# Editing a nanobody against the synaptotagmin-16 C2 domain

A proline sits in a surface loop of the human synaptotagmin-16 C2 domain, followed by a glycine, two lysines and a histidine. This loop, with nearby strands and a short helix, forms the site that our nanobody faces. Every structure and outcome here is a computer prediction, not a measurement.

Target sequence: KCGDLDVIFEYRAASQKLTVTIVRAQGLPDKDRSGVNSWQVHVVLLPGKKHRGRTNIQRGPNPVFREKVTFAKLEPRDVAACAVRFRLYAARKMTRERMMGEKLFYLSHLHPEGEMKVTL

Starting nanobody: QLQLVESGGGLVQPGGSLRLSCEASGFTVSSYIMGWYRQAPGKQRELVAFIDIDGSTEYADSVKGRFTISRDNAKNTVYLQMNSLRPEDTAIYYCAAVAHIEYGLRFYWGKGTPVTVSS

The two are predicted to dock like this:
């Protein structure tokens, strides 16, 4: 566990679209202890890996993203068979980004009650 | 036209093993993302594992290290090896073929094979 990610899932059956809003991350390693203060979230629709998105890089121990990733043409009967994989990356200037944590969220467990916390 | 037939389910004691098979017809398994799903009574169907076209695999956290998905292209069949079975693995297991479409996914489902893990 490297922190928590606050997200919003919205599925609109009429348009067959799933929108994932990456709101913020919390509880990330302190800059003094980790040496990293820049973060990016990658989002992938599963199964498969073709449909994906990522946030801009945000700074701080509690970065705020407020960015949306939309997946289309998902029939209502198939949405619960999908999952969304979140990966938190530490952004680095001189080296490749480092994956700090990941979580697979199953859309069969989706609640329509606003922000959800995904532990990374 | 597209058909998926699961087999290999049954009753097994906790700690036991089963191997599920999914025989495909009307398409080539190597051309689709192939997956195994399960549905327990009163719950929605959930992902267990999939094998992508390039052969890479992904597993639900609850089965990682215990289940293995594999593909035999010569037999046009996908397998799920289930080891160290637990009562919570009790469900109907479904095979799925999944195609990428623009911005989304299209699912084709088998009829399912029941698995019961009980003393």
């Amino acid at each position: 566990k490297c922190g928590d990610l606050d997200v919003i899932f919205e599925y609109r059956a009429a348009s067959q679209k799933l929108t994932v809003t990456i709101v913020r991350a919390q509880g990330l390693p302190d800059k003094d202890r980790s040496g990293v203060n820049s973060w990016q979230v990658h989002v992938v629709l599963l199964p498969g890996k073709k449909h994906r998105g990522r946030t801009n890089i945000q700074r701080g121990p509690n970065p705020v993203f407020r960015e949306k990733v939309t997946f289309a043409k998902l029939e209502p009967r198939d949405v619960a068979a999908c999952a969304v994989r979140f990966r938190l990356y530490a952004a680095r200037k001189m080296t490749r980004e480092r994956m700090m944590g990941e979580k697979l969220f199953y859309l069969s467990h989706l609640h329509p009650e606003g922000e959800m916390k995904v532990t990374l | 036209q597209l058909q998926l037939v699961e087999s290999g389910g049954g009753l097994v004691q906790p700690g036991g093993s089963l191997r599920l098979s999914c025989e495909a017809s009307g398409f080539t398994v190597s051309s689709y993302i192939m997956g195994w799903y399960r549905q327990a009574p009163g719950k929605q169907r959930e992902l267990v594992a999939f094998i992508d076209i390039d052969g890479s695999t992904e597993y639900a956290d609850s089965v990682k290290g215990r289940f293995t998905i594999s593909r035999d292209n010569a037999k046009n069949t996908v397998y799920l090896q289930m080891n160290s079975l637990r009562p919570e693995d009790t469900a109907i297991y479904y095979c799925a073929a999944v195609a990428h479409i623009e911005y989304g996914l299209r699912f084709y489902w088998g009829k399912g094979t029941p698995v019961t893990v009980s003393s």

Residues are numbered sequentially along each chain, without an antibody scheme. At the start, all three of the nanobody's recognition loops, CDR1 to CDR3, touch that proline, target Pro47. Each mutant is built on the working design, the best so far, and compared with it.

## 1. Ser56Thr + Phe107Val

What happens with Ser56Thr in CDR2 and Phe107Val in CDR3? The pair is predicted to be harmful. Binder Phe107 lies against target Pro47, Asp78, Ala81 and Cys82, whereas valine reaches only Asp78, adding a backbone hydrogen bond there. Position 56 grazes target Lys49 either way, so the lost ring is the likelier cause.

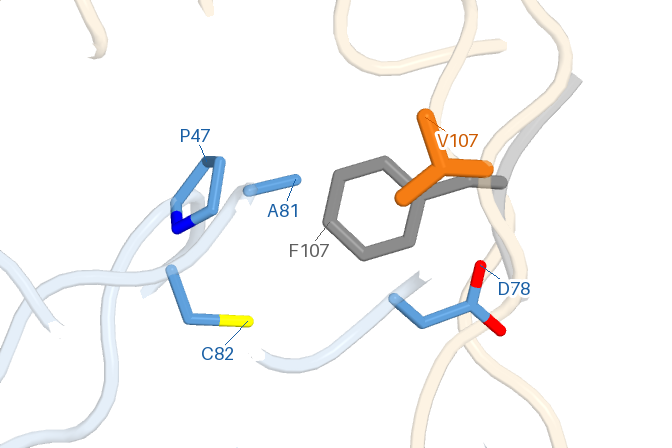
Phe107Val, with the old side chain gray, the new one orange, and target Pro47, Asp78, Ala81 and Cys82 blue. Each close-up shows one of several predicted models, with close polar atoms joined by dashes; a bond that most other predictions lack is treated as absent in the text.

## 2. Phe107Val

How does Phe107Val fare alone? It too is predicted to be harmful. Valine now rests only on target Ala81, and binder Leu105 loses touch with target Pro47. Although still hydrophobic, valine is probably too short to span the gap between the target's loop and helix.

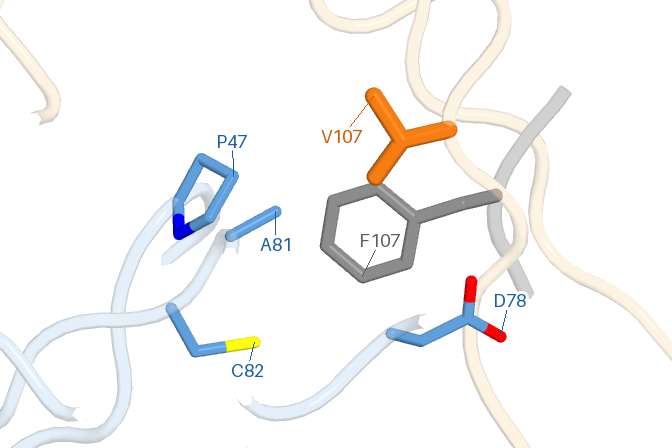
Phe107Val beside target Pro47, Asp78, Ala81 and Cys82.

## 3. Tyr59Trp + Phe107Ser

What about a small polar residue there, in Tyr59Trp + Phe107Ser? This mutant is also predicted to be harmful. Serine hydrogen-bonds to target Asp78 but gives up the ring's broad packing, apparently a poor trade. In CDR2, tryptophan loses the light touch that Tyr59 has on target Leu104 and Tyr106, so either edit may contribute.

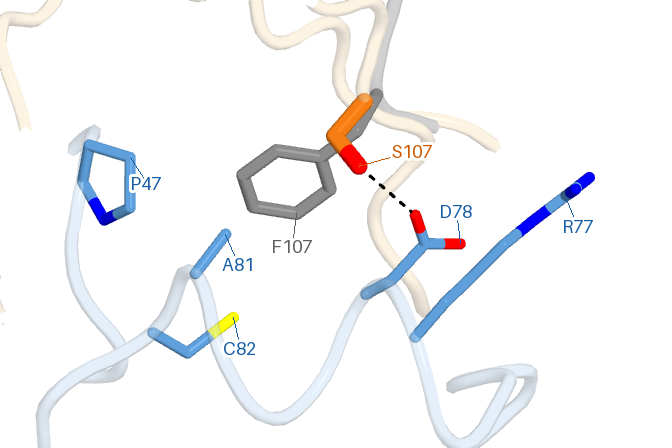
Phe107Ser with target Pro47, Arg77, Asp78, Ala81 and Cys82.

## 4. Ile33Leu + Glu102Val

How does Ile33Leu + Glu102Val compare? The prediction is that it is harmful. In CDR1, leucine covers target Pro47 and Gly48 as isoleucine does. In CDR3, valine cannot keep the salt bridge from binder Glu102 to target Lys73. That is the visible loss, though the altered branching at position 33 could matter too.

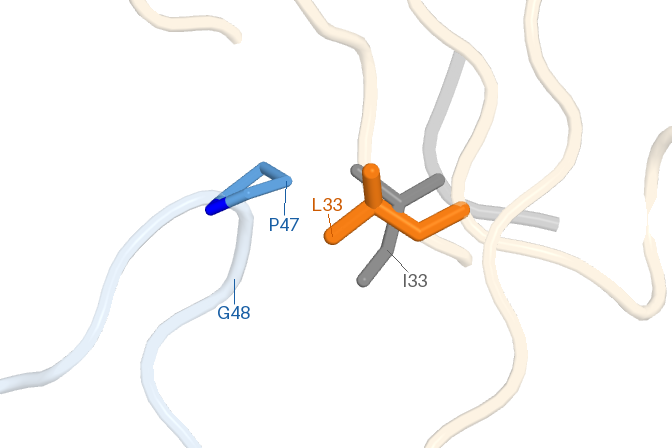
Ile33Leu next to target Pro47 and Gly48.

## 5. Ile33His + Tyr59His

What do two histidines do, in Ile33His + Tyr59His? Together they are predicted to be harmful. Binder His33 keeps target Gly48 but leaves Pro47, while binder His59 only brushes target Tyr106. A polar ring may cover the proline's nonpolar surface less well than isoleucine, and a new salt bridge from binder Asp52 to target Lys49 does not appear to compensate.

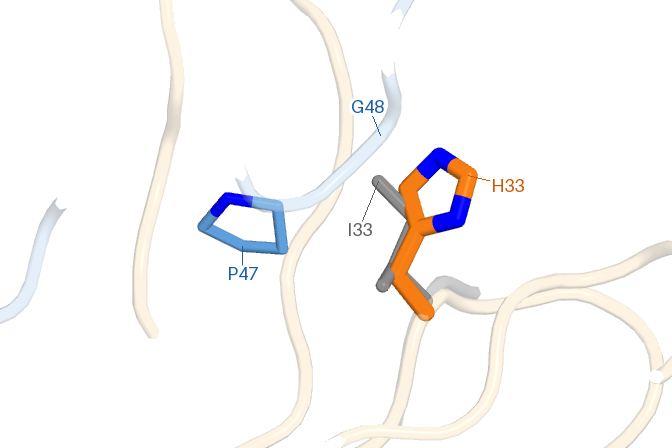
Ile33His next to target Pro47 and Gly48.

## 6. His100Asn

Does His100Asn, in CDR3, make a difference? It is predicted to be helpful, and this mutant becomes the working design. Both side chains lie against target Lys50, so the contacts do not explain the gain. A compact, neutral amide may simply fit more easily beside the lysine.

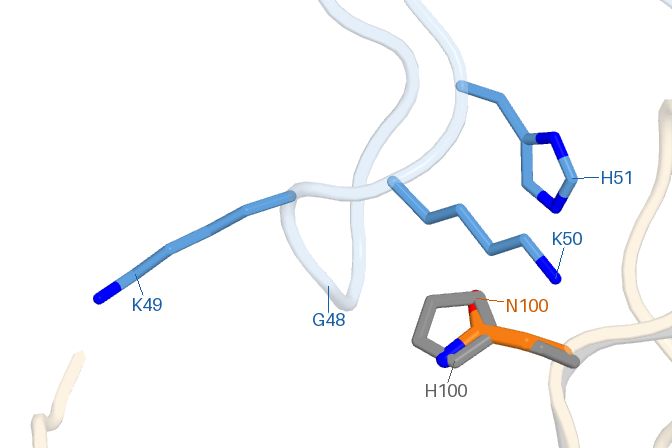
His100Asn along target Gly48, Lys49, Lys50 and His51.

## 7. Phe50Met

What follows when Phe50Met swaps a CDR2 ring for a flexible chain? The edit is predicted to be harmful. Methionine still meets target Leu46 and Pro47, but farther away the backbone hydrogen bond between binder Gly104 and target Ala72 disappears. The rigid ring may help seat the nanobody so that CDR3 lines up.

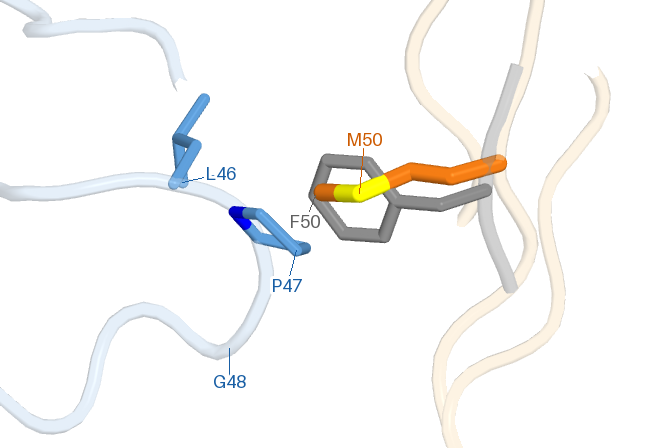
Phe50Met with target Leu46, Pro47 and Gly48.

## 8. Asp52Lys + Leu105Tyr

Where does Asp52Lys + Leu105Tyr lead? It is predicted to be very harmful, and no reliable pose emerges, so only the old contacts offer clues. Binder Leu105 nestles against target Leu45, Pro47 and His51, where tyrosine may be too bulky. Binder Asp52 lies near target Lys49, which could repel an incoming lysine. The two effects cannot be separated.

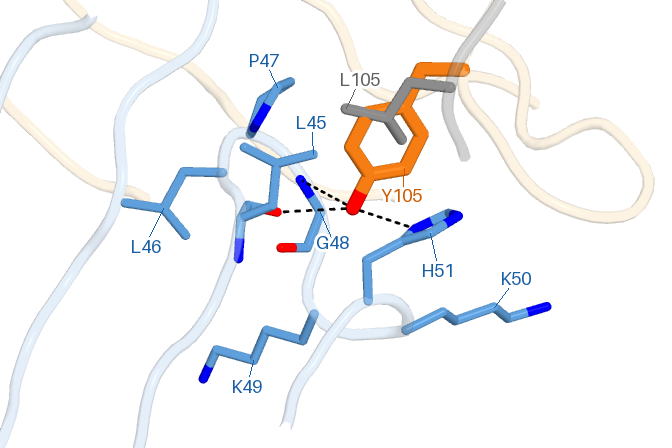
Leu105Tyr with the target stretch from Leu45 to His51.

## 9. Phe107Leu

How does leucine do at position 107, in Phe107Leu? The change is predicted to be harmful. Leucine retains target Asp78 and Ala81 but misses Pro47 and Cys82. Target Asp78 gains a salt bridge with binder Arg106 and loses its hydrogen bond with binder Trp109. Valine, serine and leucine all fall short of the proline, which suggests that phenylalanine's reach matters.

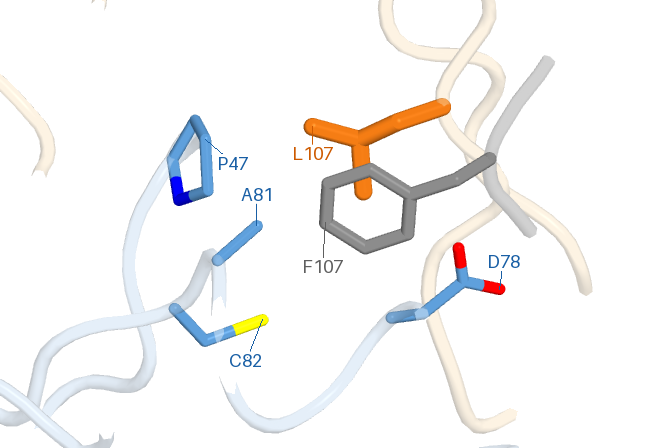
Phe107Leu beside target Pro47, Asp78, Ala81 and Cys82.

## 10. Glu102Arg

What does reversing a charge with Glu102Arg do? It is predicted to be harmless, with no clear gain, and the working design keeps glutamate. By this stage binder Glu102 no longer forms its starting salt bridge and only skims target His51 and Lys73. Arginine does the same, which probably explains the tolerance.

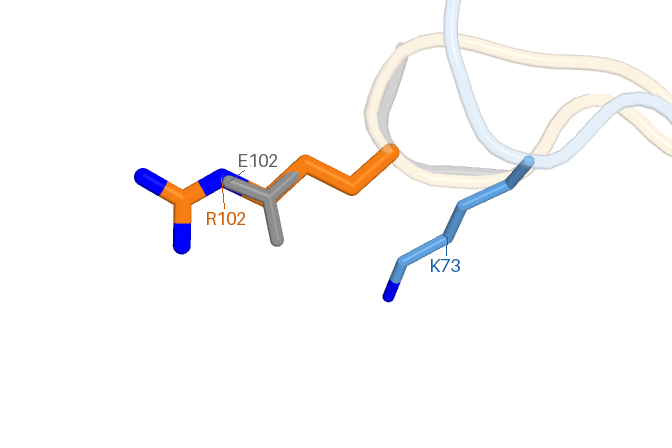
Glu102Arg near target Lys73.

## 11. Asp52His + Gly104Leu

And Asp52His + Gly104Leu? This combination is predicted to be harmful. The backbone of binder Gly104 hydrogen-bonds to target His51 and Ala72, while leucine loses those bonds and sits loosely near target Lys73 and Glu75. Binder His52 does settle against target Lys49. Glycine may permit a close approach that leucine blocks, though neither edit is tested alone.

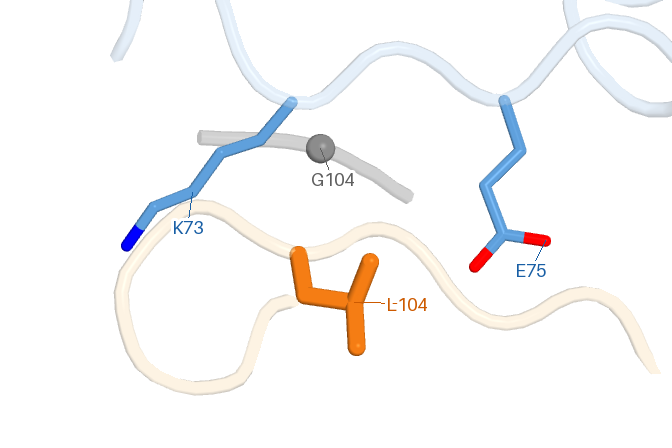
Gly104Leu near target Lys73 and Glu75, with the old binder laid onto the new pose.

## 12. Tyr103Gly

What if Tyr103Gly removes a CDR3 side chain altogether? The edit is predicted to be helpful and joins Asn100 in the working design. Tyrosine's packing against target Ala72 goes, but the hydrogen bond between their backbones stays. No new contact explains the gain. Perhaps glycine lets the loop hold that bond with less strain.

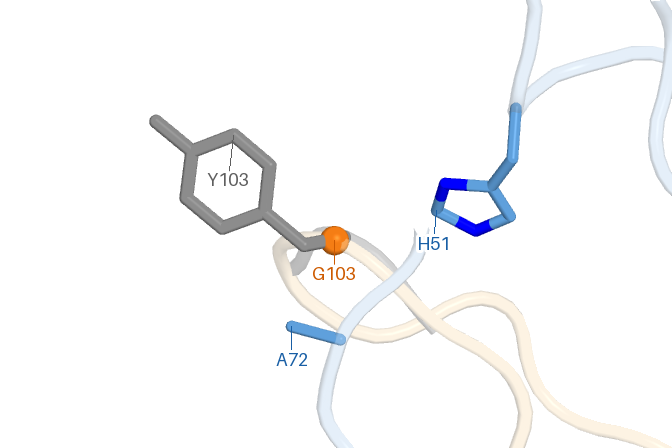
Tyr103Gly with target His51 and Ala72.

## 13. Phe50Leu + Gly103Val

How does Phe50Leu + Gly103Val turn out? It is predicted to be harmful. Binder Leu50 keeps target Pro47 but loses Leu46 and Gly48. Valine leans on target Ala72 and Lys73, yet binder positions 103 and 104 both lose their backbone bonds to Ala72. Side-chain packing seems a poor substitute for that pairing, although the missing ring may share the blame.

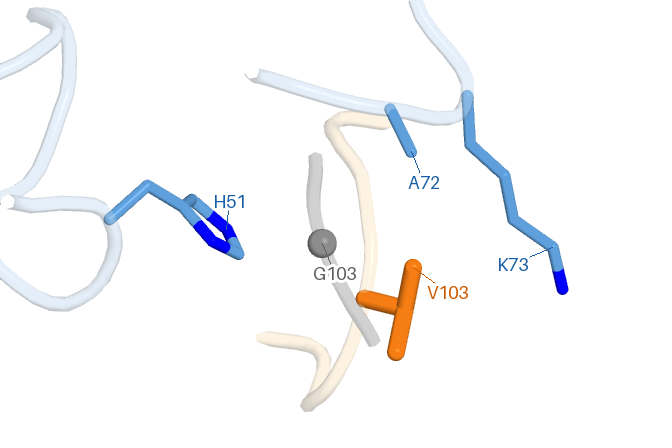
Gly103Val with target His51, Ala72 and Lys73.

## 14. Val98Ile + Ile101Val

What comes of two conservative CDR3 swaps, Val98Ile + Ile101Val? The pair is predicted to be helpful, and both are carried forward. Binder position 98 still rests on target Pro47. Position 101 keeps its backbone bond to target His51 and its packing against Lys73. A subtle improvement in fit is plausible, but the contacts neither show it nor single out one edit.

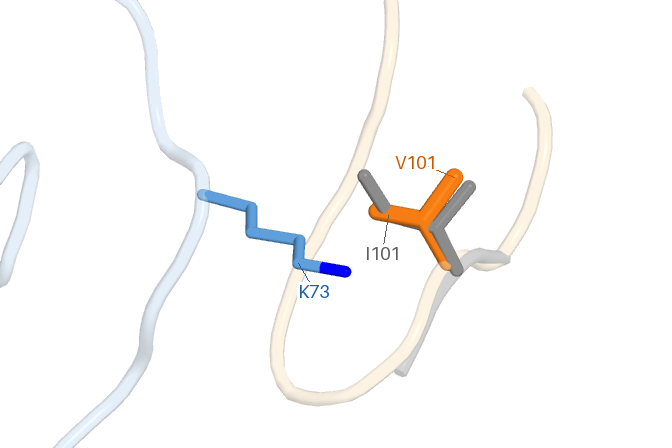
Ile101Val beside target Lys73.

## 15. Asn100Arg

How does the site respond to Asn100Arg? The edit is predicted to be strongly harmful. In the working design, Asn100 lies against target Lys50 and now also hydrogen-bonds to target His51. Arginine keeps only the Lys50 contact, and its positive charge is probably unwelcome beside the loop's lysines. Of the three residues seen here, the smallest fares best.

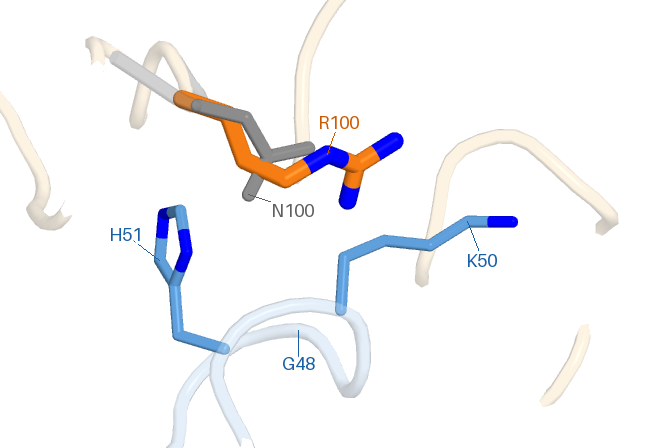
Asn100Arg with target Gly48, Lys50 and His51.

## 16. Val101Asp

What about a negative charge one position along, with Val101Asp? This is also predicted to be very harmful. Valine packs against target Lys73 and bonds through its backbone to target His51. Aspartate might be expected to pair with the lysine, but finds no stable partner. Binder Gly103 and Gly104 lose their backbone bonds to the target as well, suggesting that nonpolar packing at 101 steadies the whole segment.

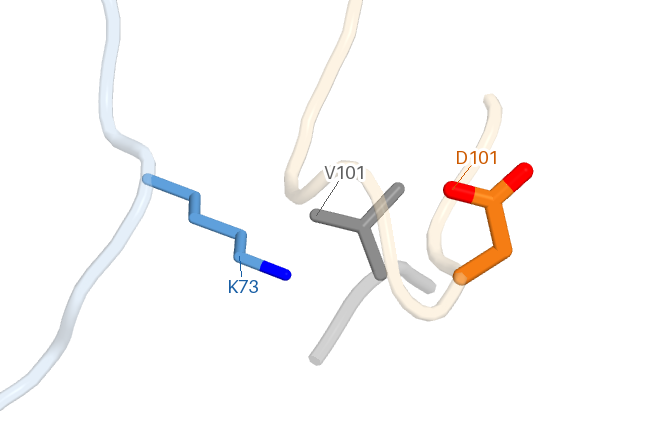
Val101Asp near target Lys73.

## The resulting design

The best design overall is mutant 14, which carries Val98Ile + His100Asn + Ile101Val + Tyr103Gly, all in CDR3. Its predicted binding is far better than that of the starting nanobody, and its interface is modelled with confidence.

Final sequence: QLQLVESGGGLVQPGGSLRLSCEASGFTVSSYIMGWYRQAPGKQRELVAFIDIDGSTEYADSVKGRFTISRDNAKNTVYLQMNSLRPEDTAIYYCAAIANVEGGLRFYWGKGTPVTVSS

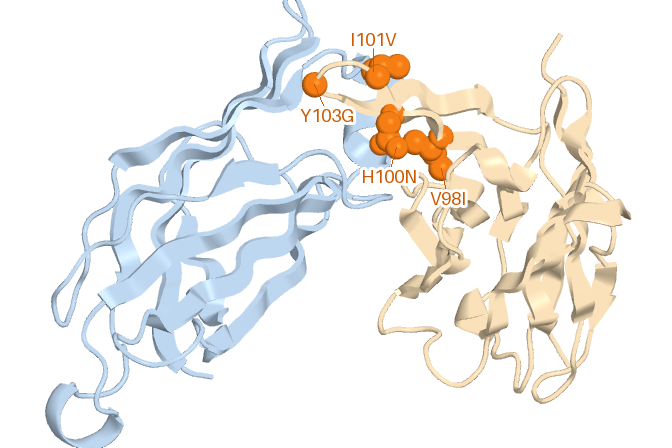
The final complex, with the target pale blue, the binder pale orange and the side chains that differ from the start as orange spheres.

## What this target wants

The predictions favor a nonpolar cover over target Pro47, made from binder Ile33, Phe50, Ile98 and Phe107, with Leu105 alongside on target Leu45 and His51. Phenylalanine is preferred at 50 and 107 over the alternatives tried. Binder Tyr37 and Trp109 meet the target helix, while binder Asp54 and Glu58 pair with target Lys49 and Arg85, though these binder positions go untested.

Along target His51, Ala72 and Lys73, the predictions favor a compact CDR3 that bonds largely through its backbone: asparagine at 100, a small hydrophobic residue at 101, and glycines at 103 and 104. Position 102 accepts either charge once Asn100 is present. The predictions argue most strongly against arginine at 100, aspartate at 101, and lysine at 52 combined with tyrosine at 105.